Side-chain swaps in a nanobody against COT42_08295

The target is nucleoid-associated protein COT42_08295, from the Cyanobacteriota/Melainabacteria group.

Target sequence: MIFGQMGDMMKMAREMQGKLKQVKQELEREIYDGFADGVVVKVSGDMEVKEISIEPRMMEPVKKDNLQRNLKEALKKALGAAKDAAAKKMKGVTGGMGLPGLPGM

Starting nanobody, numbered sequentially along the chain: QVQLQESGGGLVQAGGSLRLSCAASGSISSINIMGWYRQAPGKEREFVATISDDGSTNYADSVKGRFTISRDNAKNTVYLQMNSLKPEDTAVYYCAVIDLMALLYGGGHEYWGQGTQVTVSS

The predicted pose of the binder on its target:
């Protein structure tokens, strides 16, 4: 591996490291809900599942397939919202910047 | 996994022009930086140009005014228009991408192409 080429891309990533740390900290504190009938899933912006809430009516044996489908849908919505929020914050990190490529940039 | 494929290299006379292309295949987030680097025989690989997803560009001093980087986000493709070529531009040109969402999540985020030879004759 040639250190110069790897150093240029890694230097750019390191120069953004402070902003990345702030984005990570903000996402950790933010909660995104996903809802489906009888199921609520809450995830943080860093993609950690914080809560799964299931209404008792979904816990009957006959409801098993319905519960599984609704849980998948609620997770998809919650994780999707978290992913969209992360992307929005990252556009704020890179937007309008002349990004460095060489020393002195 | 992202794979990069360069094309458009070749032999050209001094003063001439070439256009390099690099297509990224696989999943890459919309928040990324694409760029070009080059390596001449016996030398370290050096930065040429970068372009972010919003179109912001950066150039090495040695190529400013002669080279233009651009991208097509729909095709995940980056281009390097090289004008007024000089023998010292002779090198293998490498495409690179850094995926900033992957960097945020701690995954693999840096990808390199195989390179394309550019040779500028006197």
């Amino acid at each position: 591996m040639i250190f110069g080429q790897m150093g240029d891309m890694m230097k750019m990533a390191r120069e953004m490291q402070g902003k990345l740390k702030q984005v990570k900290q903000e996402l950790e504190r933010e909660i995104y809900d996903g809802f489906a009938d009888g199921v609520v899933v809450k995830v943080s912006g860093d993609m950690e599942v914080k809560e799964i809430s299931i209404e008792p009516r979904m816990m009957e044996p006959v409801k098993k397939d319905n519960l599984q489908r609704n849980l998948k849908e609620a997770l998809k919505k919650a994780l999707g919202a978290a992913k969209d929020a992360a992307a929005k914050k990252m556009k704020g990190v890179t937007g309008g910047m002349g990004l460095p490529g060489l020393p002195g940039m | 996994q992202v794979q990069l494929q360069e094309s458009g290299g070749g032999l050209v006379q001094a003063g001439g022009s070439l256009r390099l292309s690099c297509a990224a295949s696989g999943s890459i987030s919309s928040i990324n930086i694409m760029g070009w680097y080059r390596q001449a025989p016996g030398k370290e690989r050096e930065f040429v140009a970068t372009i972010s997803d919003d179109g912001s560009t950066n150039y090495a001093d040695s190529v400013k005014g002669r080279f233009t980087i651009s991208r097509d986000n729909a095709k995940n493709t980056v281009y390097l228009q090289m004008n007024s070529l000089k023998p010292e531009d002779t090198a293998v040109y490498y495409c690179a991408v850094i995926d900033l969402m992957a960097l945020l999540y701690g995954g693999g985020h840096e990808y390199w192409g195989q390179g394309t030879q550019v040779t500028v004759s006197s």

Every structure and binding effect here is a computational prediction, not a measurement.

The starting nanobody is our first template, the design to beat. Should we expect the swaps D53E, S56Y and Y105I to change its binding? Result: Yes, the prediction is much worse, with no reliable placement on the target. In the template, binder Y105 in CDR3 rests against target M47, while D53 and S56 in CDR2 only graze the target. Any of the three could be responsible, and the template stays.

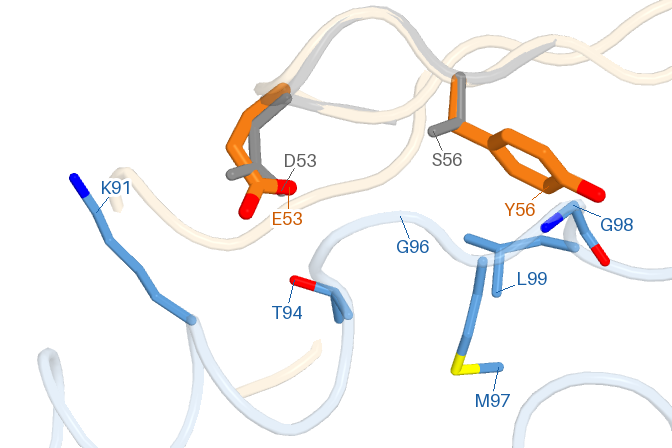
S56Y and D53E laid onto the template's pose near target K91, T94 and G96, with old side chains gray, new ones orange and target residues blue. These views use one predicted model apiece and draw its polar contacts as dashes; the text follows the consensus of the predictions, so the two can differ.

Is the I31V, I98L candidate predicted to bind more tightly than the template? Result: No, about as tightly. In CDR1, the smaller valine still meets target A87, M90 and K91. In CDR3, leucine keeps target M9 and adds M12 as the nanobody repositions. Both swaps preserve hydrophobic character, and neither is kept.

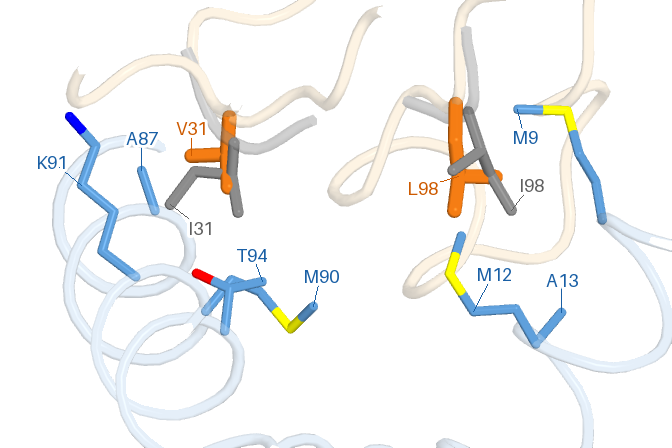
I31V and I98L with target M9, M12, A87, M90 and K91.

Does I98W make the nanobody a weaker binder? Result: No, it is predicted to be stronger. The isoleucine touched helical target M9, whereas the tryptophan lies against loop residue G101, and binder F47 picks up M9. A flat ring plausibly suits glycine, which leaves its backbone exposed. Contacts with target M16 and V23 are lost, but this candidate becomes the template.

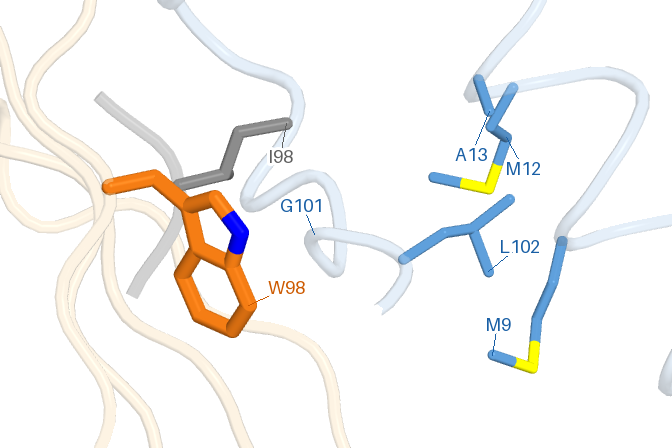
I98W with target M9, G101 and L102.

Does W98V leave the target more firmly bound? Result: No, less firmly in the prediction. Valine makes no lasting contact, apparently too short to reach target G101. Binder Y37 also loses its hydrogen bond to that glycine's backbone, and F47 lets go of target M9. The tryptophan stays.

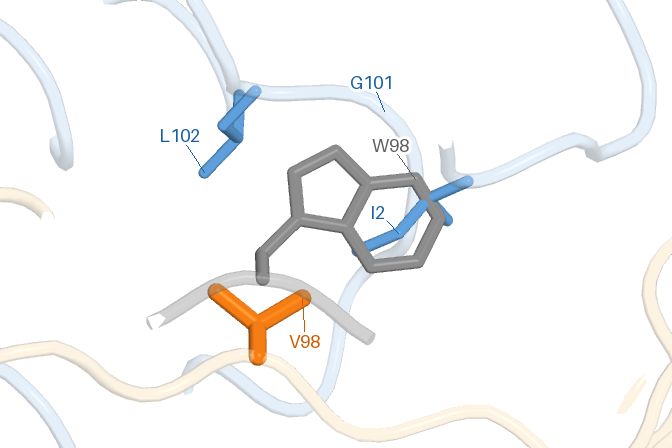
W98V with target I2, G101 and L102.

What happens with I31V and S56N together? Result: Expect weaker binding. Valine retains target M90 and K91 and adds A87, while the backbone hydrogen bond from binder position 56 moves from target G96 to G95. The nanobody resettles, and its W98 leaves target G101. Neither swap is kept.

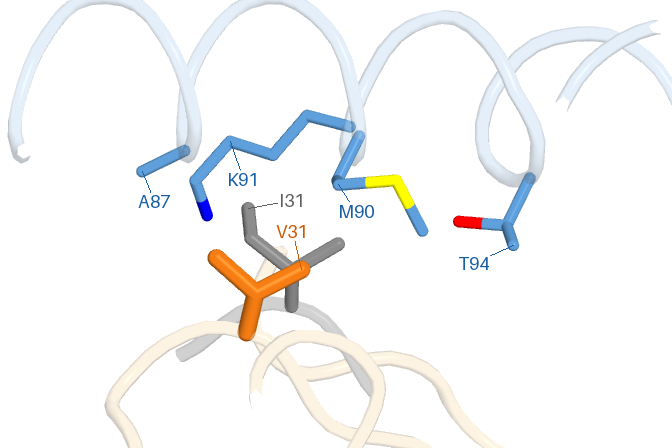
I31V with target A87, M90, K91 and T94.

Should L104E leave binding intact? Result: No, it is predicted to be far worse, and no dependable complex emerges. This CDR3 leucine nestles among helical target residues L20, K24 and M90. Burying a charge in such greasy surroundings is probably too costly, even beside a lysine, so the swap is dropped.

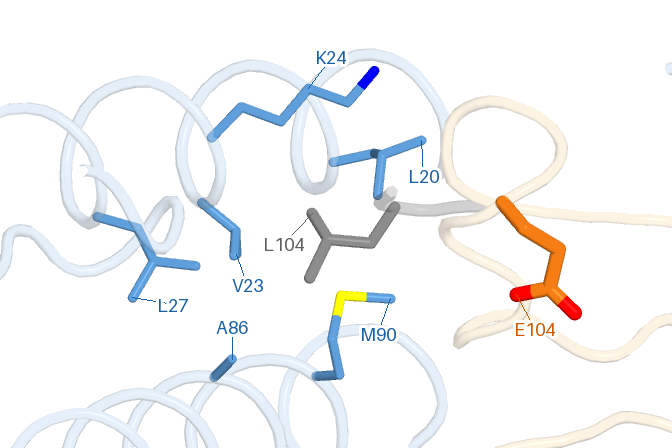
L104E laid onto the template's pose among target L20, V23, K24 and M90.

Does a candidate with S56T, N58D and L103F bind more tightly? Result: No, much less tightly by prediction, and its position is uncertain. In the template, binder S56 hydrogen-bonds to the target's G96 backbone, N58 skims the same loop, and L103 touches target L20. Added bulk or charge could each interfere. The template stands.

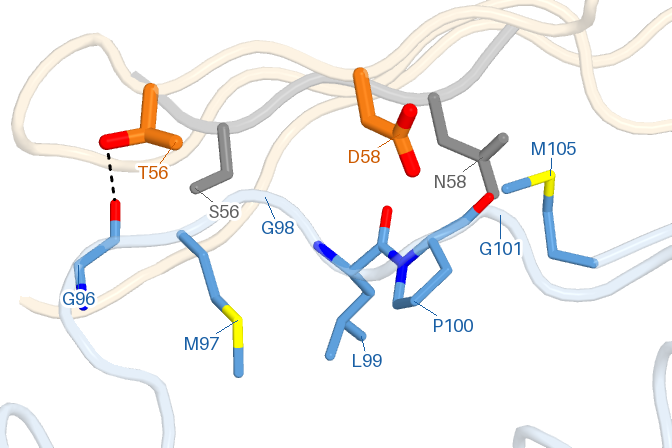
N58D and S56T beside the target loop from G96 to G101.

Do the CDR2 swaps T50L and N58D weaken binding? Result: Yes, the predicted binding is weaker. Threonine hydrogen-bonds to the backbone of target G98, which leucine cannot do; it leans on target L99 instead. Position 58 remains marginal, and binder W98 loses target G101 as the complex rearranges. Both swaps are discarded.

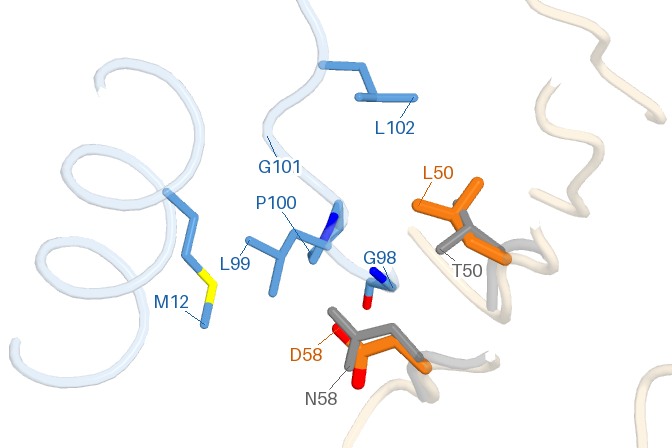
T50L and N58D with target G98, L99 and P100.

Do S52K, D53N and L100I give a firmer hold on the target? Result: No, the modelled hold is far weaker, with no trustworthy arrangement. In the template, all three binder positions lie near target T94: S52 brushes it, D53 hydrogen-bonds to it, and L100 contacts both it and M90. Lysine might crowd this spot, but no swap is isolated and none is kept.

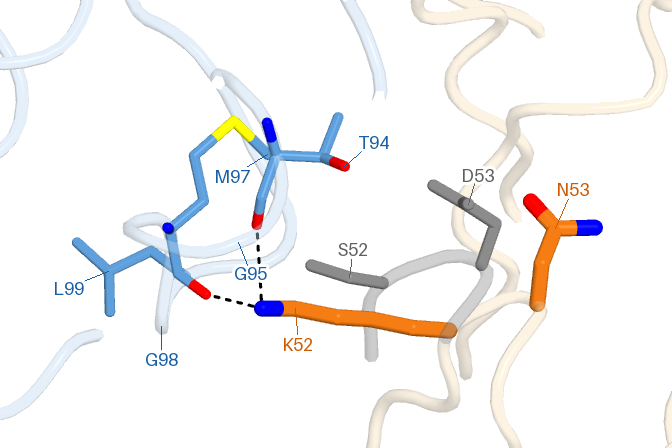
S52K and D53N with target T94, M97, G98 and L99.

What should we expect from L100I with L104V? Result: Expect much weaker binding, with no convincing docked structure. The two CDR3 leucines cover target L20, K24, M90 and T94. Both replacements are hydrophobic but branch close to the backbone, so shape and reach may matter too. The leucines remain.

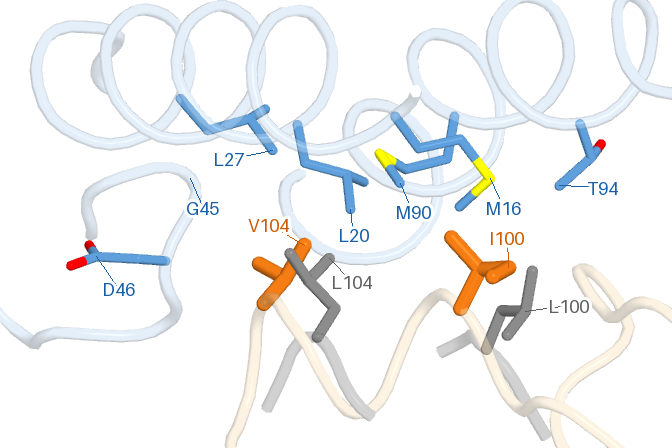
L104V and L100I with target M16, L20, M90 and T94.

Should S52N, G107E and G108D change binding? Result: Yes, for the better, as predicted. Where serine hardly made contact, asparagine hydrogen-bonds to the backbone of target T94, M97 and L99. Its amide can both donate and accept, which suits an exposed loop. Binder positions 107 and 108 make no steady contact before or after, so N52 is the likeliest contributor, though it is not tested alone. All three enter the template.

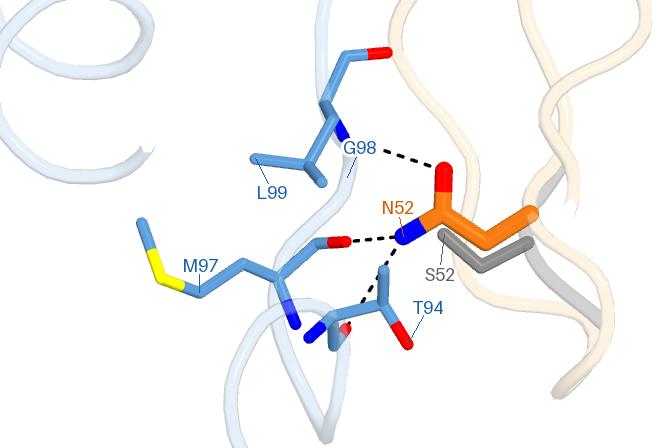
S52N with target T94, M97, G98 and L99.

Does the N58K, W98I candidate bind more tightly than this new template? Result: No, the computed binding is far looser. Binder N58 had a hydrogen bond to the target's G98 backbone, while lysine only grazes target M12. W98 had lain against target G101, L102 and M105, while isoleucine finds no stable partner. Both loop holds vanish, the nanobody moves, and the swaps are dropped.

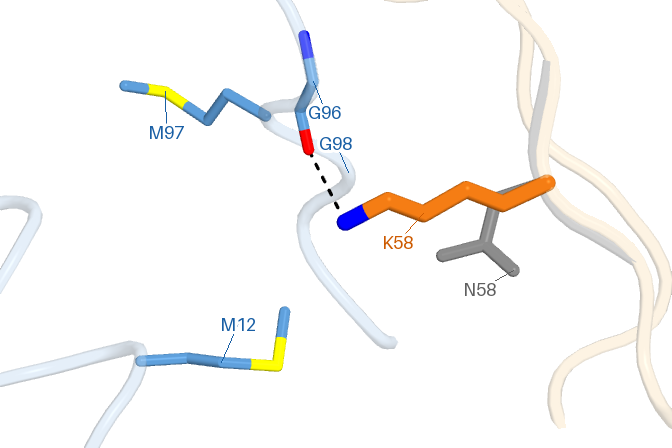
N58K with target M12 and G98, the old binder laid onto the new pose.

Do W98Q and L100M make a weaker binder? Result: Yes, weaker in the prediction. Methionine gains firmer contact with target M16, M90 and T94 than leucine had. Glutamine, however, turns to target M9 and M12, giving up the tryptophan's loop contacts and its hydrogen bond to the L102 backbone. That loss seems to outweigh the gain, and the template stays.

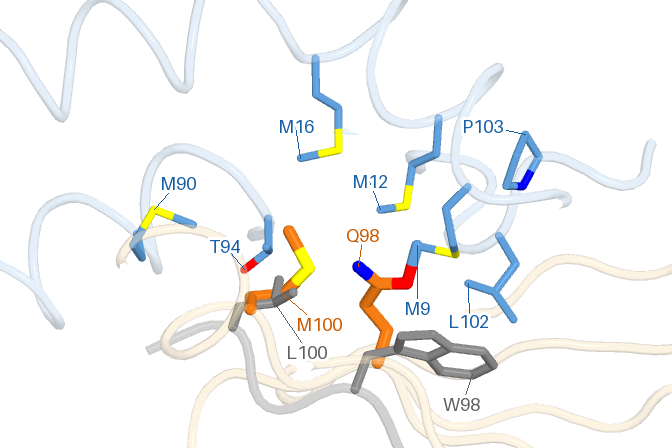
W98Q and L100M with target M9, M12, M16, M90 and L102.

Do S56T, L100S and L104Y hold the target more firmly? Result: No, much less firmly by prediction, and the binding geometry is unresolved. Binder S56 had touched target G96 and M97, L100 made only light contact, and L104 sat among target L20, V23, K24 and M90. Tyrosine may fit that site poorly, though the other swaps could contribute. None is kept.

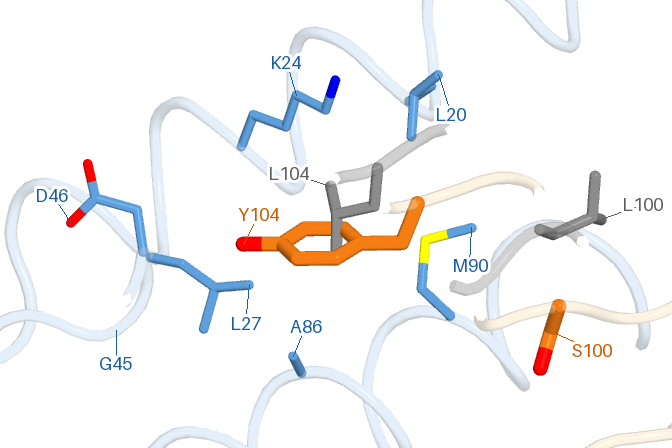
L104Y and L100S with target L20, K24, A86 and M90.

What would N58I and L104M do? Result: Expect stronger binding. Isoleucine trades a hydrogen bond for contact along target G98, L99 and P100, a largely nonpolar stretch. Methionine keeps the leucine's partners and also reaches target L27, plausibly because it is longer and more flexible. Either or both could explain the gain, and the pair joins the template.

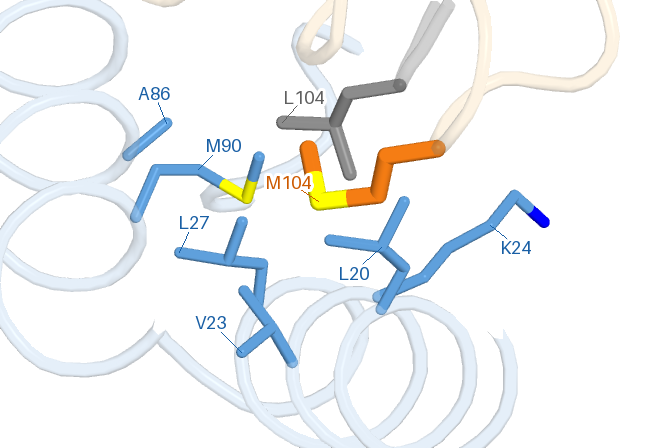
L104M with target L20, V23, K24, L27 and M90.

Should I31V on its own leave binding intact? Result: Yes, the prediction is essentially unchanged. Valine touches target M90 and K91 just as isoleucine does, and the backbone of binder S30 gains a hydrogen bond to K91. The extra carbon appears dispensable, but the template keeps I31.

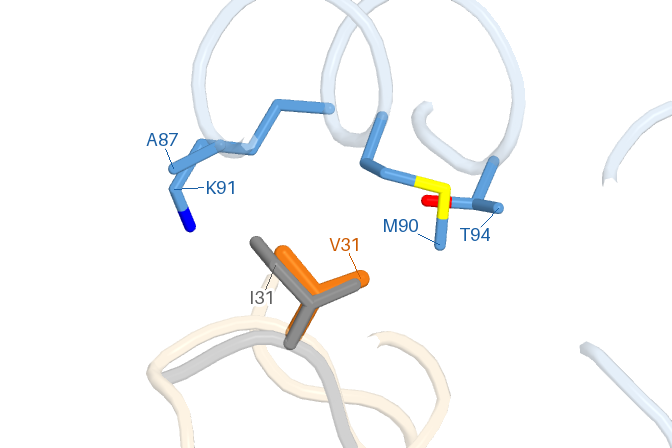
I31V with target A87, M90, K91 and T94.

Does the D53E, L103I candidate bind more tightly? Result: No, it is predicted to bind far less tightly and has no credible placement. In the template, binder D53 forms a salt bridge with target K91, and L103 touches target L20 and M105. Both swaps preserve chemistry, so length or branching may be the problem. Neither is kept.

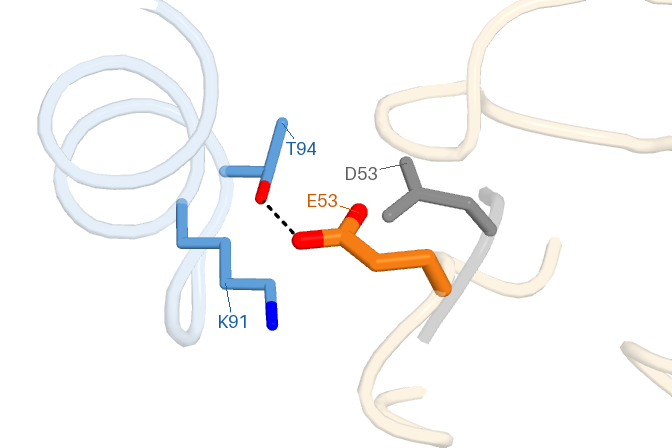
D53E with target K91 and T94.

Do N52F and I58K weaken the binder? Result: Yes, by a large predicted margin. Phenylalanine still touches target L99 but cannot make the asparagine's hydrogen bonds to the M97 and L99 backbone. Lysine keeps target P100 and adds M105 but loses G98 and L99. The nanobody shifts, its Y37 loses the bond to target G101, and the template stays.

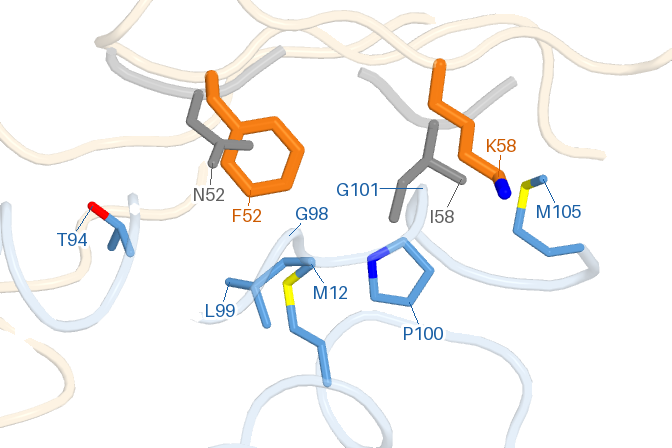
N52F and I58K with target G98, L99, P100 and M105.

The best design carries S52N, N58I, I98W, L104M, G107E and G108D. It has a confidently modelled interface and is predicted to bind far better than the starting nanobody.

Final sequence: QVQLQESGGGLVQAGGSLRLSCAASGSISSINIMGWYRQAPGKEREFVATINDDGSTIYADSVKGRFTISRDNAKNTVYLQMNSLKPEDTAVYYCAVWDLMALMYGEDHEYWGQGTQVTVSS

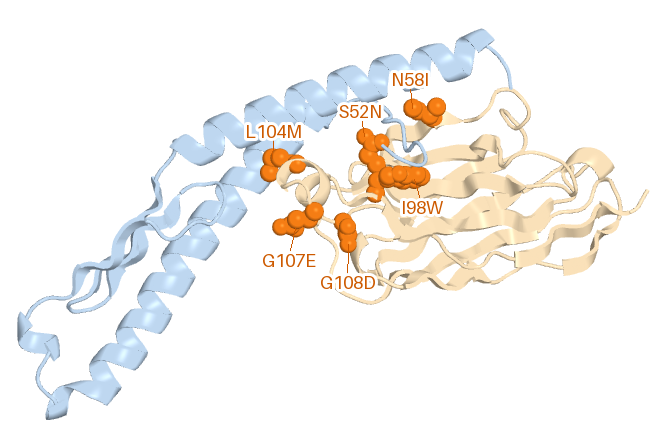
The whole final complex, with the target pale blue, the binder pale orange and the side chains that differ from the start as orange spheres.

The predictions favor a binder that grips both the target's glycine-rich tail and its hydrophobic helices. On the tail, the clearest preference is for tryptophan at binder position 98, against target G101, L102 and M105. Binder Y37, T50, N52 and D54 supply hydrogen bonds to the tail's backbone, and hydrophobic I58 lies along target G98 to P100.

On the helices, the predictions favor nonpolar side chains at binder positions 100, 101, 103 and 104, with methionine at 104 reaching target L27. Position 31 accepts isoleucine or valine, and binder D53 pairs with target K91.

The clearest things to avoid are a small side chain at binder position 98 and an acidic one at 104. Charges at 58, bulky residues at 52, replacements of D53 and changes to the leucines at 100 and 103 also fare poorly in the predictions, though only in combinations, so those warnings are less certain.